The target is a type II toxin-antitoxin system RelE/ParE family toxin from the DPANN group.

Target sequence: MKLEELKKIVKEKIENLEFVPYFSSKFEQRPYLTKELVKFSLKDFDNYLGFQKHFVKGTSRFRIGIKLSGKYVLVVVLEIEKEHLNIVTAWKTSRKWQKAIQK

Starting minibinder sequence: SEREEEFLRAARELVEAVRRGRRREFDRLGRRVLRAARRAGVPLEQVKSVLVLMGLDEREFDRRFGKLQ

Predicted structure:
Amino acid sequence: MKLEELKKIVKEKIENLEFVPYFSSKFEQRPYLTKELVKFSLKDFDNYLGFQKHFVKGTSRFRIGIKLSGKYVLVVVLEIEKEHLNIVTAWKTSRKWQKAIQK
Amino acid sequence: SEREEEFLRAARELVEAVRRGRRREFDRLGRRVLRAARRAGVPLEQVKSVLVLMGLDEREFDRRFGKLQ
């Protein structure tokens, strides 16, 4: 799968986001990282840096790196479902992880 | 949406200017962020969340954006 194909899928389903139950306690410890901000960042298609695909229990998870600024990247982990996107987790990281995401 | 994209661009420009130490541009760029946020329907608490996530210091936001309202 190419990055542009992933962007197309996200664009088609971006209005149908679901977040996993107990959307992690680390989000509660990082009040600036809200569900709304995750959605804003996912819609910022020109700043997608790359992704990694992983299999968990027969389901594909996509770890997507999205540029926030010159210093920071938001990493979003999601599953693509038939009619929605399931947001598993997200966190902020440095440019160091940018290269690991860009394949 | 196009207005949300304009807000994000304005936000990045402000954060980048602050990172480079361009303090004299803060008022101009801050007003631009607020204008773009208003046009995009982004409430002030969300503007703060975006800017802080991008790298703006939270105390700097509180100090400087209070003056721009």

All structures and binding outcomes here are computed predictions, and none has been measured.

## Design 1: Leu8→Ile, Leu53→Ile and Met54→Tyr

Three swaps are made to the binder: Leu8→Ile in helix 1, and Leu53→Ile and Met54→Tyr in helix 3. The predicted outcome for binding is essentially no change. Neither version can be placed reliably on the target, so there are no contacts to compare. The starting sequence remains the best design so far.

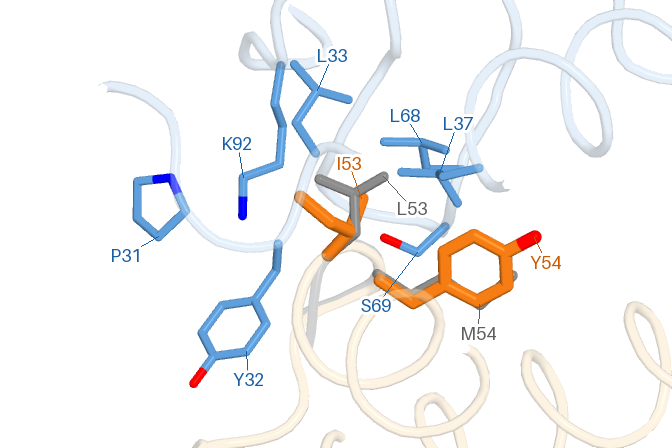
Binder swaps Leu53→Ile and Met54→Tyr near target Tyr32, Leu37 and Leu68, with old side chains in gray, new ones in orange and target residues in blue. Dashes in these pictures mark polar contacts in a single prediction; the discussion ignores those that don't recur across predictions.

## Design 2: Val42→Ala

Val42→Ala, in a binder loop, appears inconsequential for predicted binding. With the smaller side chain the binder still has no well-defined position on the target, and the swap is dropped.

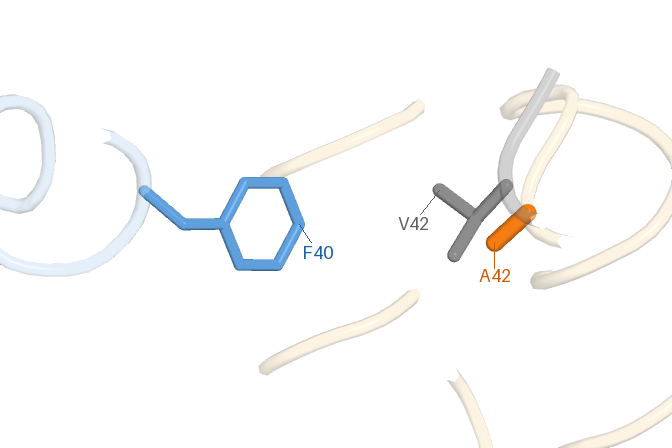
Binder swap Val42→Ala, shown with target Phe40.

## Design 3: Arg12→Lys

Computationally, the binder carrying Arg12→Lys in helix 1 binds better than the best design so far. It now takes up a definite position, with Lys12 lying against target Phe40 and forming a salt bridge to target Asp44. Arginine is also positive, so the advantage may lie in how the slimmer lysine fits between the ring and the acid. Lys12 is carried forward.

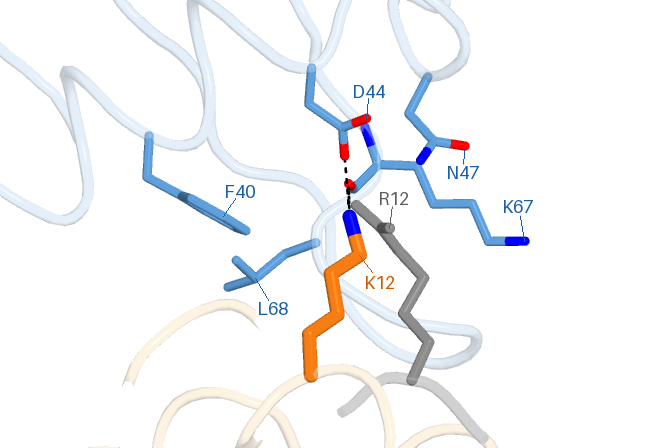
Binder swap Arg12→Lys with target Phe40, Asp44 and Leu68.

## Design 4: Met54→Gln

When Met54→Gln is introduced into binder helix 3, predicted binding is greatly weakened. Met54 makes a backbone hydrogen bond to target Ser69, whereas the glutamine variant has no dependable placement. Glutamine has the same backbone and a similar length, which suggests that its polar amide is the problem. Met54 stays.

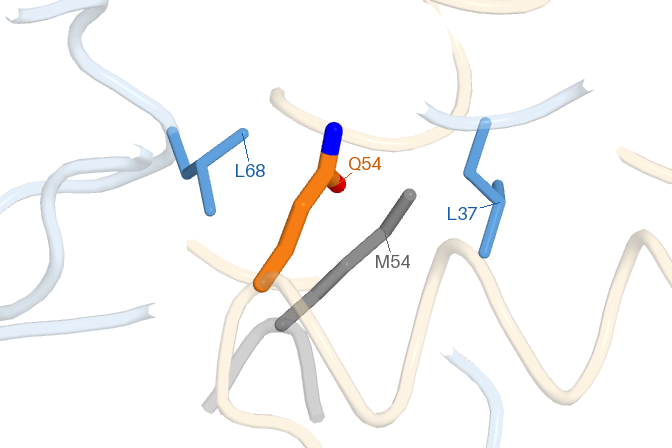
Binder swap Met54→Gln beside target Leu37 and Leu68.

## Design 5: Phe7→Gln

The binder receives Phe7→Gln in helix 1, and predicted binding stays about the same. Phe7 rests on target Leu33, while Gln7 finds no lasting partner and the binder shifts. Binder Ser49 and Leu53 come to lie against target Tyr32, binder Glu5 moves its salt bridge from target Lys43 to Lys39, and binder Arg19 is no longer near the like-charged target Lys67. These changes may offset the lost ring. The swap is not kept.

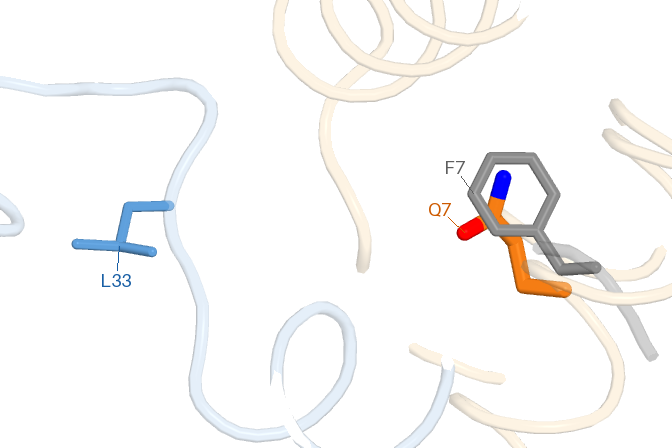
Binder swap Phe7→Gln next to target Leu33.

## Design 6: Met54→Phe

Met54→Phe, in binder helix 3, appears beneficial to predicted binding. Where methionine offers a backbone hydrogen bond to target Ser69, the new ring packs against target Leu37 and Phe40, a nonpolar patch that plausibly suits a broad aromatic side chain. Binder Leu53 takes over the bond to Ser69 and also meets target Tyr72, while binder Arg19 no longer sits close to target Lys67. Phe54 is carried forward.

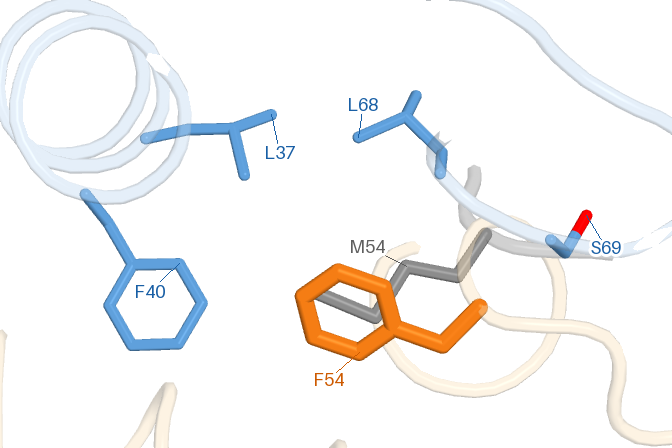
Binder swap Met54→Phe among target Leu37, Phe40, Leu68 and Ser69.

## Design 7: Val50→Met and Leu53→Trp

Computationally, the binder carrying Val50→Met and Leu53→Trp in helix 3 binds far less well than the best design so far. Beforehand, Val50 grazes target Leu33, and Leu53 nestles against target Leu68, Tyr72 and Lys92 with its backbone bonded to Ser69. Afterwards the binder sits differently: Met50 has no stable contact, and Trp53 lies against target Leu37, Val38, Leu68 and Leu74 and hydrogen-bonds to Ser41. The added bulk may not fit the earlier arrangement, though neither swap can be blamed alone. Both are dropped.

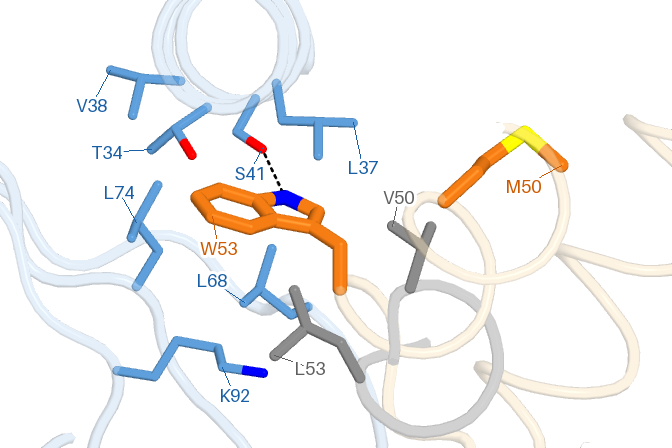
Binder swaps Leu53→Trp and Val50→Met with target Leu37, Val38, Ser41, Leu68 and Leu74.

## Design 8: Leu53→Arg

When Leu53→Arg is introduced into binder helix 3, modelled binding falls sharply. Leucine's contacts with target Leu68, Ser69, Tyr72 and Lys92 give way to an uncertain placement of the whole binder. A long, positive side chain is probably a poor match for a largely nonpolar site bordered by a lysine. Leu53 stays.

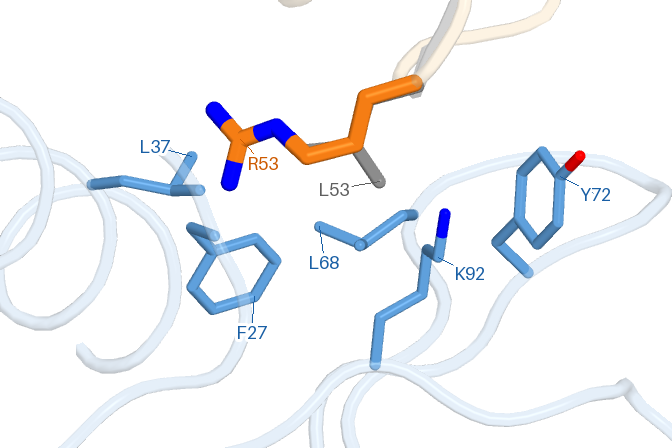
Binder swap Leu53→Arg, overlaid on the earlier design's pose, with target Leu68, Tyr72 and Lys92.

## Design 9: Leu8→Val

A swap is made in binder helix 1: Leu8→Val. The predicted outcome is a decline in binding. Both residues touch target Glu36, Leu37 and Phe40, but the salt bridge from binder Lys12 to target Asp44 disappears. Binder Val50 gains contact with target Leu37, and binder Glu4 is no longer near the like-charged Glu36, evidently without making up the difference. The shorter valine, also less suited to a helix, may seat this segment less well. Leu8 stays.

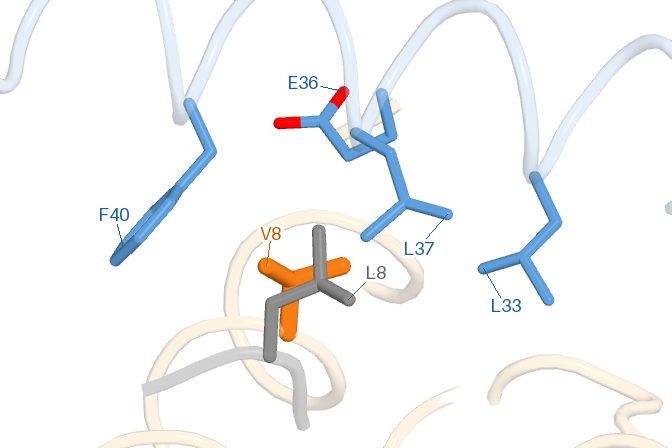
Binder swap Leu8→Val facing target Leu33, Glu36, Leu37 and Phe40.

## Design 10: Phe54→Val

Phe54→Val, in binder helix 3, appears highly detrimental to predicted binding. Without the ring against target Leu37 and Phe40, the binder has no clear docking position. Being nonpolar seems insufficient here, and valine is probably too short to cover the patch. Phe54 is retained.

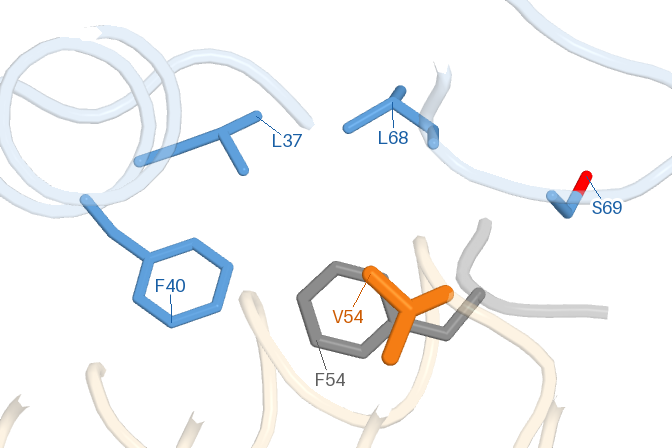
Binder swap Phe54→Val with target Leu37, Phe40 and Leu68.

## Design 11: Gly55→Thr

Computationally, the binder carrying Gly55→Thr, in the loop after helix 3, binds much worse than the best design so far. Gly55 only brushes target Ser69, yet the threonine variant cannot be placed with confidence. So light a contact hardly explains the loss. The loop may need glycine's backbone freedom, or may lack room for a branched side chain. Gly55 stays.

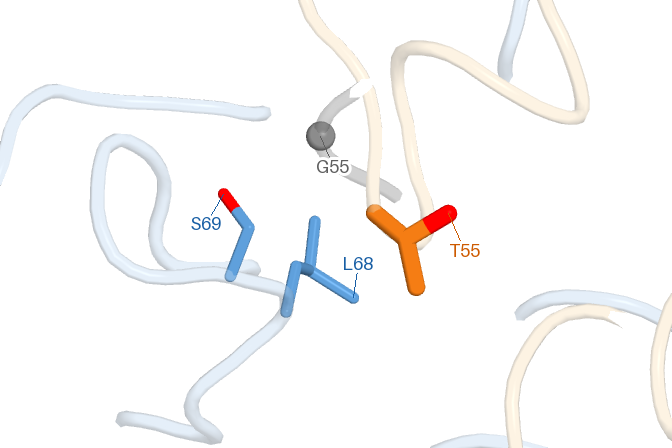
Binder swap Gly55→Thr near target Leu68 and Ser69.

## Design 12: Leu53→Asn

When Leu53→Asn is introduced into binder helix 3, predicted binding is weakened. Asn53 hydrogen-bonds to target Lys92, but gives up leucine's packing against target Leu68, Tyr72 and Lys92 and its backbone bond to Ser69. The new polar contact apparently cannot replace that nonpolar fit, and the swap is dropped.

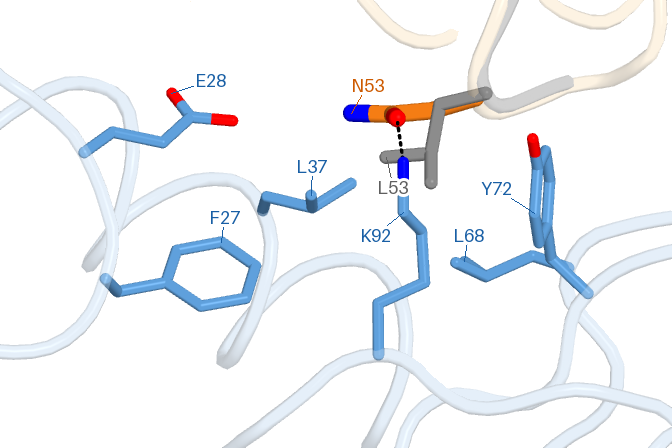
Binder swap Leu53→Asn with target Phe27, Leu68, Tyr72 and Lys92.

## Design 13: Phe54→Tyr

The binder receives Phe54→Tyr in helix 3. The predicted outcome is a steep decline in binding. Phenylalanine sits against target Leu37 and Phe40, while the tyrosine variant has no reliable bound arrangement. The only addition is a hydroxyl, which may crowd the site or be buried without a partner. Phe54 stays.

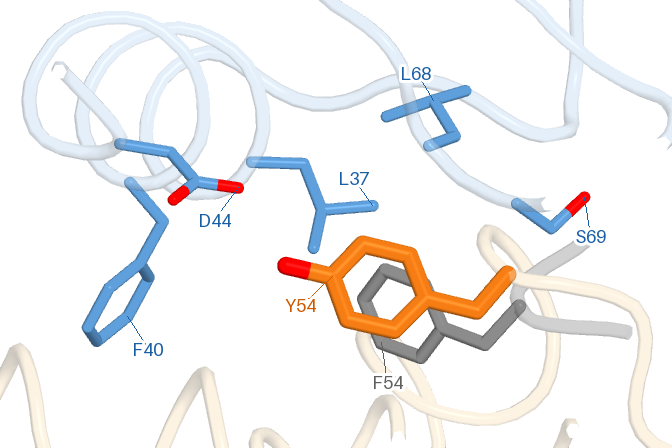
Binder swap Phe54→Tyr with target Leu37, Phe40, Asp44 and Leu68.

## Design 14: Arg23→Asp

Arg23→Asp, in binder helix 2, appears beneficial to predicted binding. Neither residue touches the target consistently, so contacts do not explain the gain. One possibility is that a more negative binder better complements this lysine-rich target at a distance. Asp23 is carried forward.

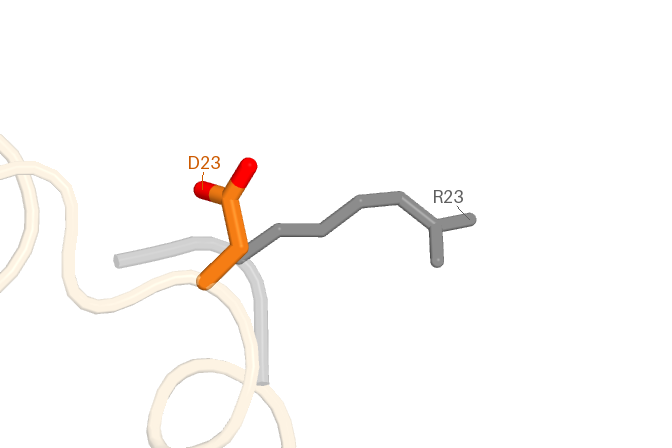
Binder swap Arg23→Asp, with no target residue near enough to draw.

## Design 15: Glu4→Thr and Glu5→Phe

Computationally, the binder carrying Glu4→Thr and Glu5→Phe in helix 1 compares favorably with the best design so far. Both glutamates lie near the negative target Glu36, with Glu4 also touching target Tyr32 and Leu33, and Glu5 forming a salt bridge to target Lys43. Thr4 keeps only the packing against Glu36, while Phe5 spreads across target Glu36, Lys39, Phe40 and Lys43. Elsewhere, binder Arg9 meets target Phe40, and binder Leu53 loses touch with target Phe27.

Less charge repulsion and broader packing probably outweigh the lost salt bridge, though the swaps' contributions cannot be separated. Both are carried forward.

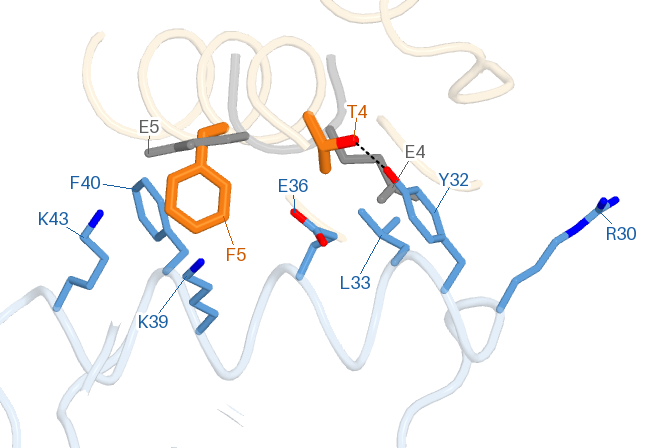
Binder swaps Glu4→Thr and Glu5→Phe with target Glu36, Lys39, Phe40 and Lys43.

## Design 16: Lys12→Asn

When Lys12→Asn is introduced into binder helix 1, modelled binding is much weaker. Lysine rests on target Phe40 and pairs with target Asp44, whereas asparagine holds no lasting contact. Being short and neutral, it likely lacks both the reach and the charge for this site. Lys12 stays.

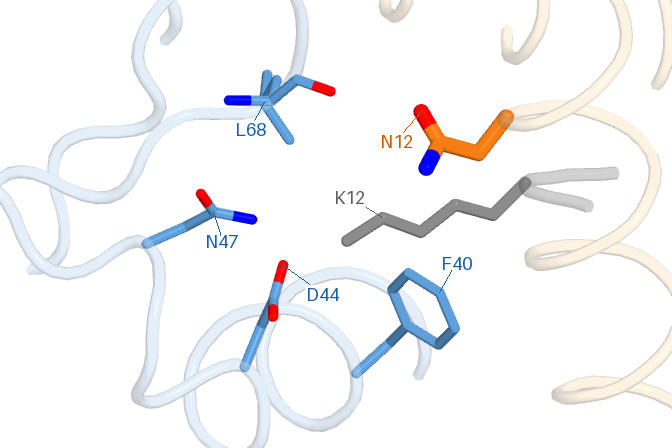
Binder swap Lys12→Asn with target Phe40, Asp44, Asn47 and Leu68.

## Design 17: Glu16→Arg, Arg19→Glu and Phe65→Met

Three swaps are made to the binder: Glu16→Arg and Arg19→Glu in helix 1, and Phe65→Met in helix 4. The predicted outcome for binding is an improvement. None of the old residues contacts the target steadily, and of the new ones only Glu19 does, accepting a hydrogen bond from the backbone of target Gly70. An acid may suit this target loop, with Lys67 and Lys71 nearby.

Binder Lys12 also gains packing against target Leu68, as does binder Val50 against target Leu33, and binder Gln46 bonds to the backbone of target Arg30. Binder Leu53 loses its backbone bond to target Ser69. No single swap can be credited, and all three are carried forward.

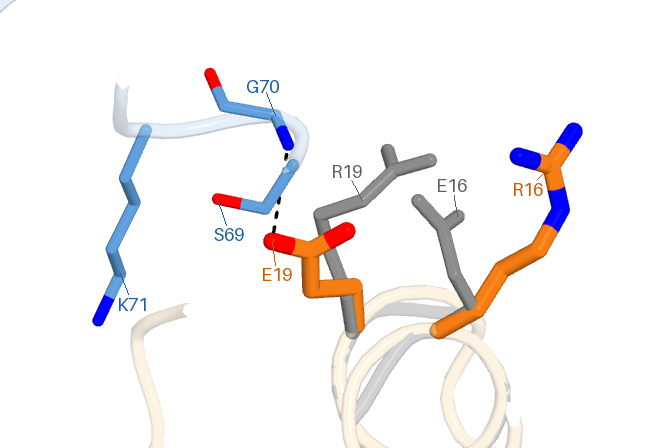
Binder swaps Arg19→Glu and Glu16→Arg with target Ser69, Gly70 and Lys71, the old binder overlaid on the new pose.

## The best design overall

Design 17 is the best overall, with a confidently modelled interface and far better predicted binding than the start. It carries Glu4→Thr, Glu5→Phe, Arg12→Lys, Glu16→Arg, Arg19→Glu, Arg23→Asp, Met54→Phe and Phe65→Met.

Final sequence: SERTFEFLRAAKELVRAVERGRDREFDRLGRRVLRAARRAGVPLEQVKSVLVLFGLDEREFDRRMGKLQ

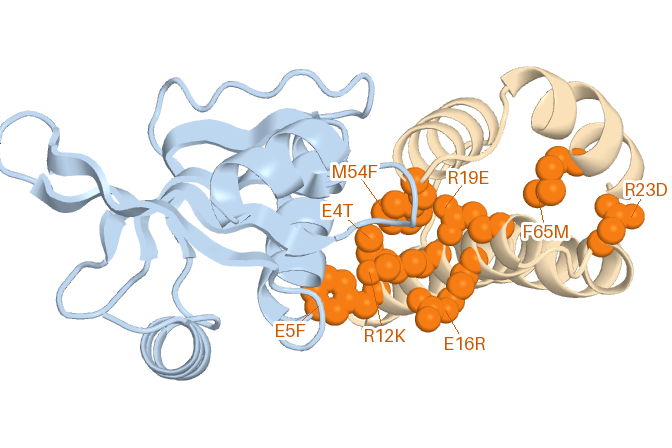
The whole final complex, with the target in pale blue, the binder in pale orange and side chains that differ from the start as orange spheres.

## What this target wants from a binder

The predictions favor a binder whose helices 1 and 3 cover the nonpolar surface around target Leu37, Phe40 and Leu68. In the final model, binder Leu8 lies against target Leu37 and Phe40, binder Leu53 against target Phe27, Leu37 and Lys92, and binder Phe54 against target Leu37 and Leu68, with a backbone bond to Ser69. Leucine is favored at binder positions 8 and 53, although isoleucine appears there only in a design that cannot be placed. At position 54, phenylalanine does better than methionine.

Around that core, the predictions favor lysine at binder position 12, pairing with target Asp44. They also prefer binder Thr4 and Phe5, taken together, to glutamates beside target Glu36. Hydrogen bonds line the rim, from binder Ser1, Glu19, Gln46 and Ser49 to target Tyr32, Gly70, Arg30 and Gln29 respectively, though their individual worth is untested. Away from the interface, aspartate is preferred to arginine at binder position 23.

The predictions argue against valine at binder position 8, arginine or asparagine at 12 and 53, glutamine, valine or tyrosine at 54, threonine in place of Gly55, and the bulky pairing of Met50 with Trp53. At the center of this interface, they favor side chains that are both nonpolar and closely matched in size.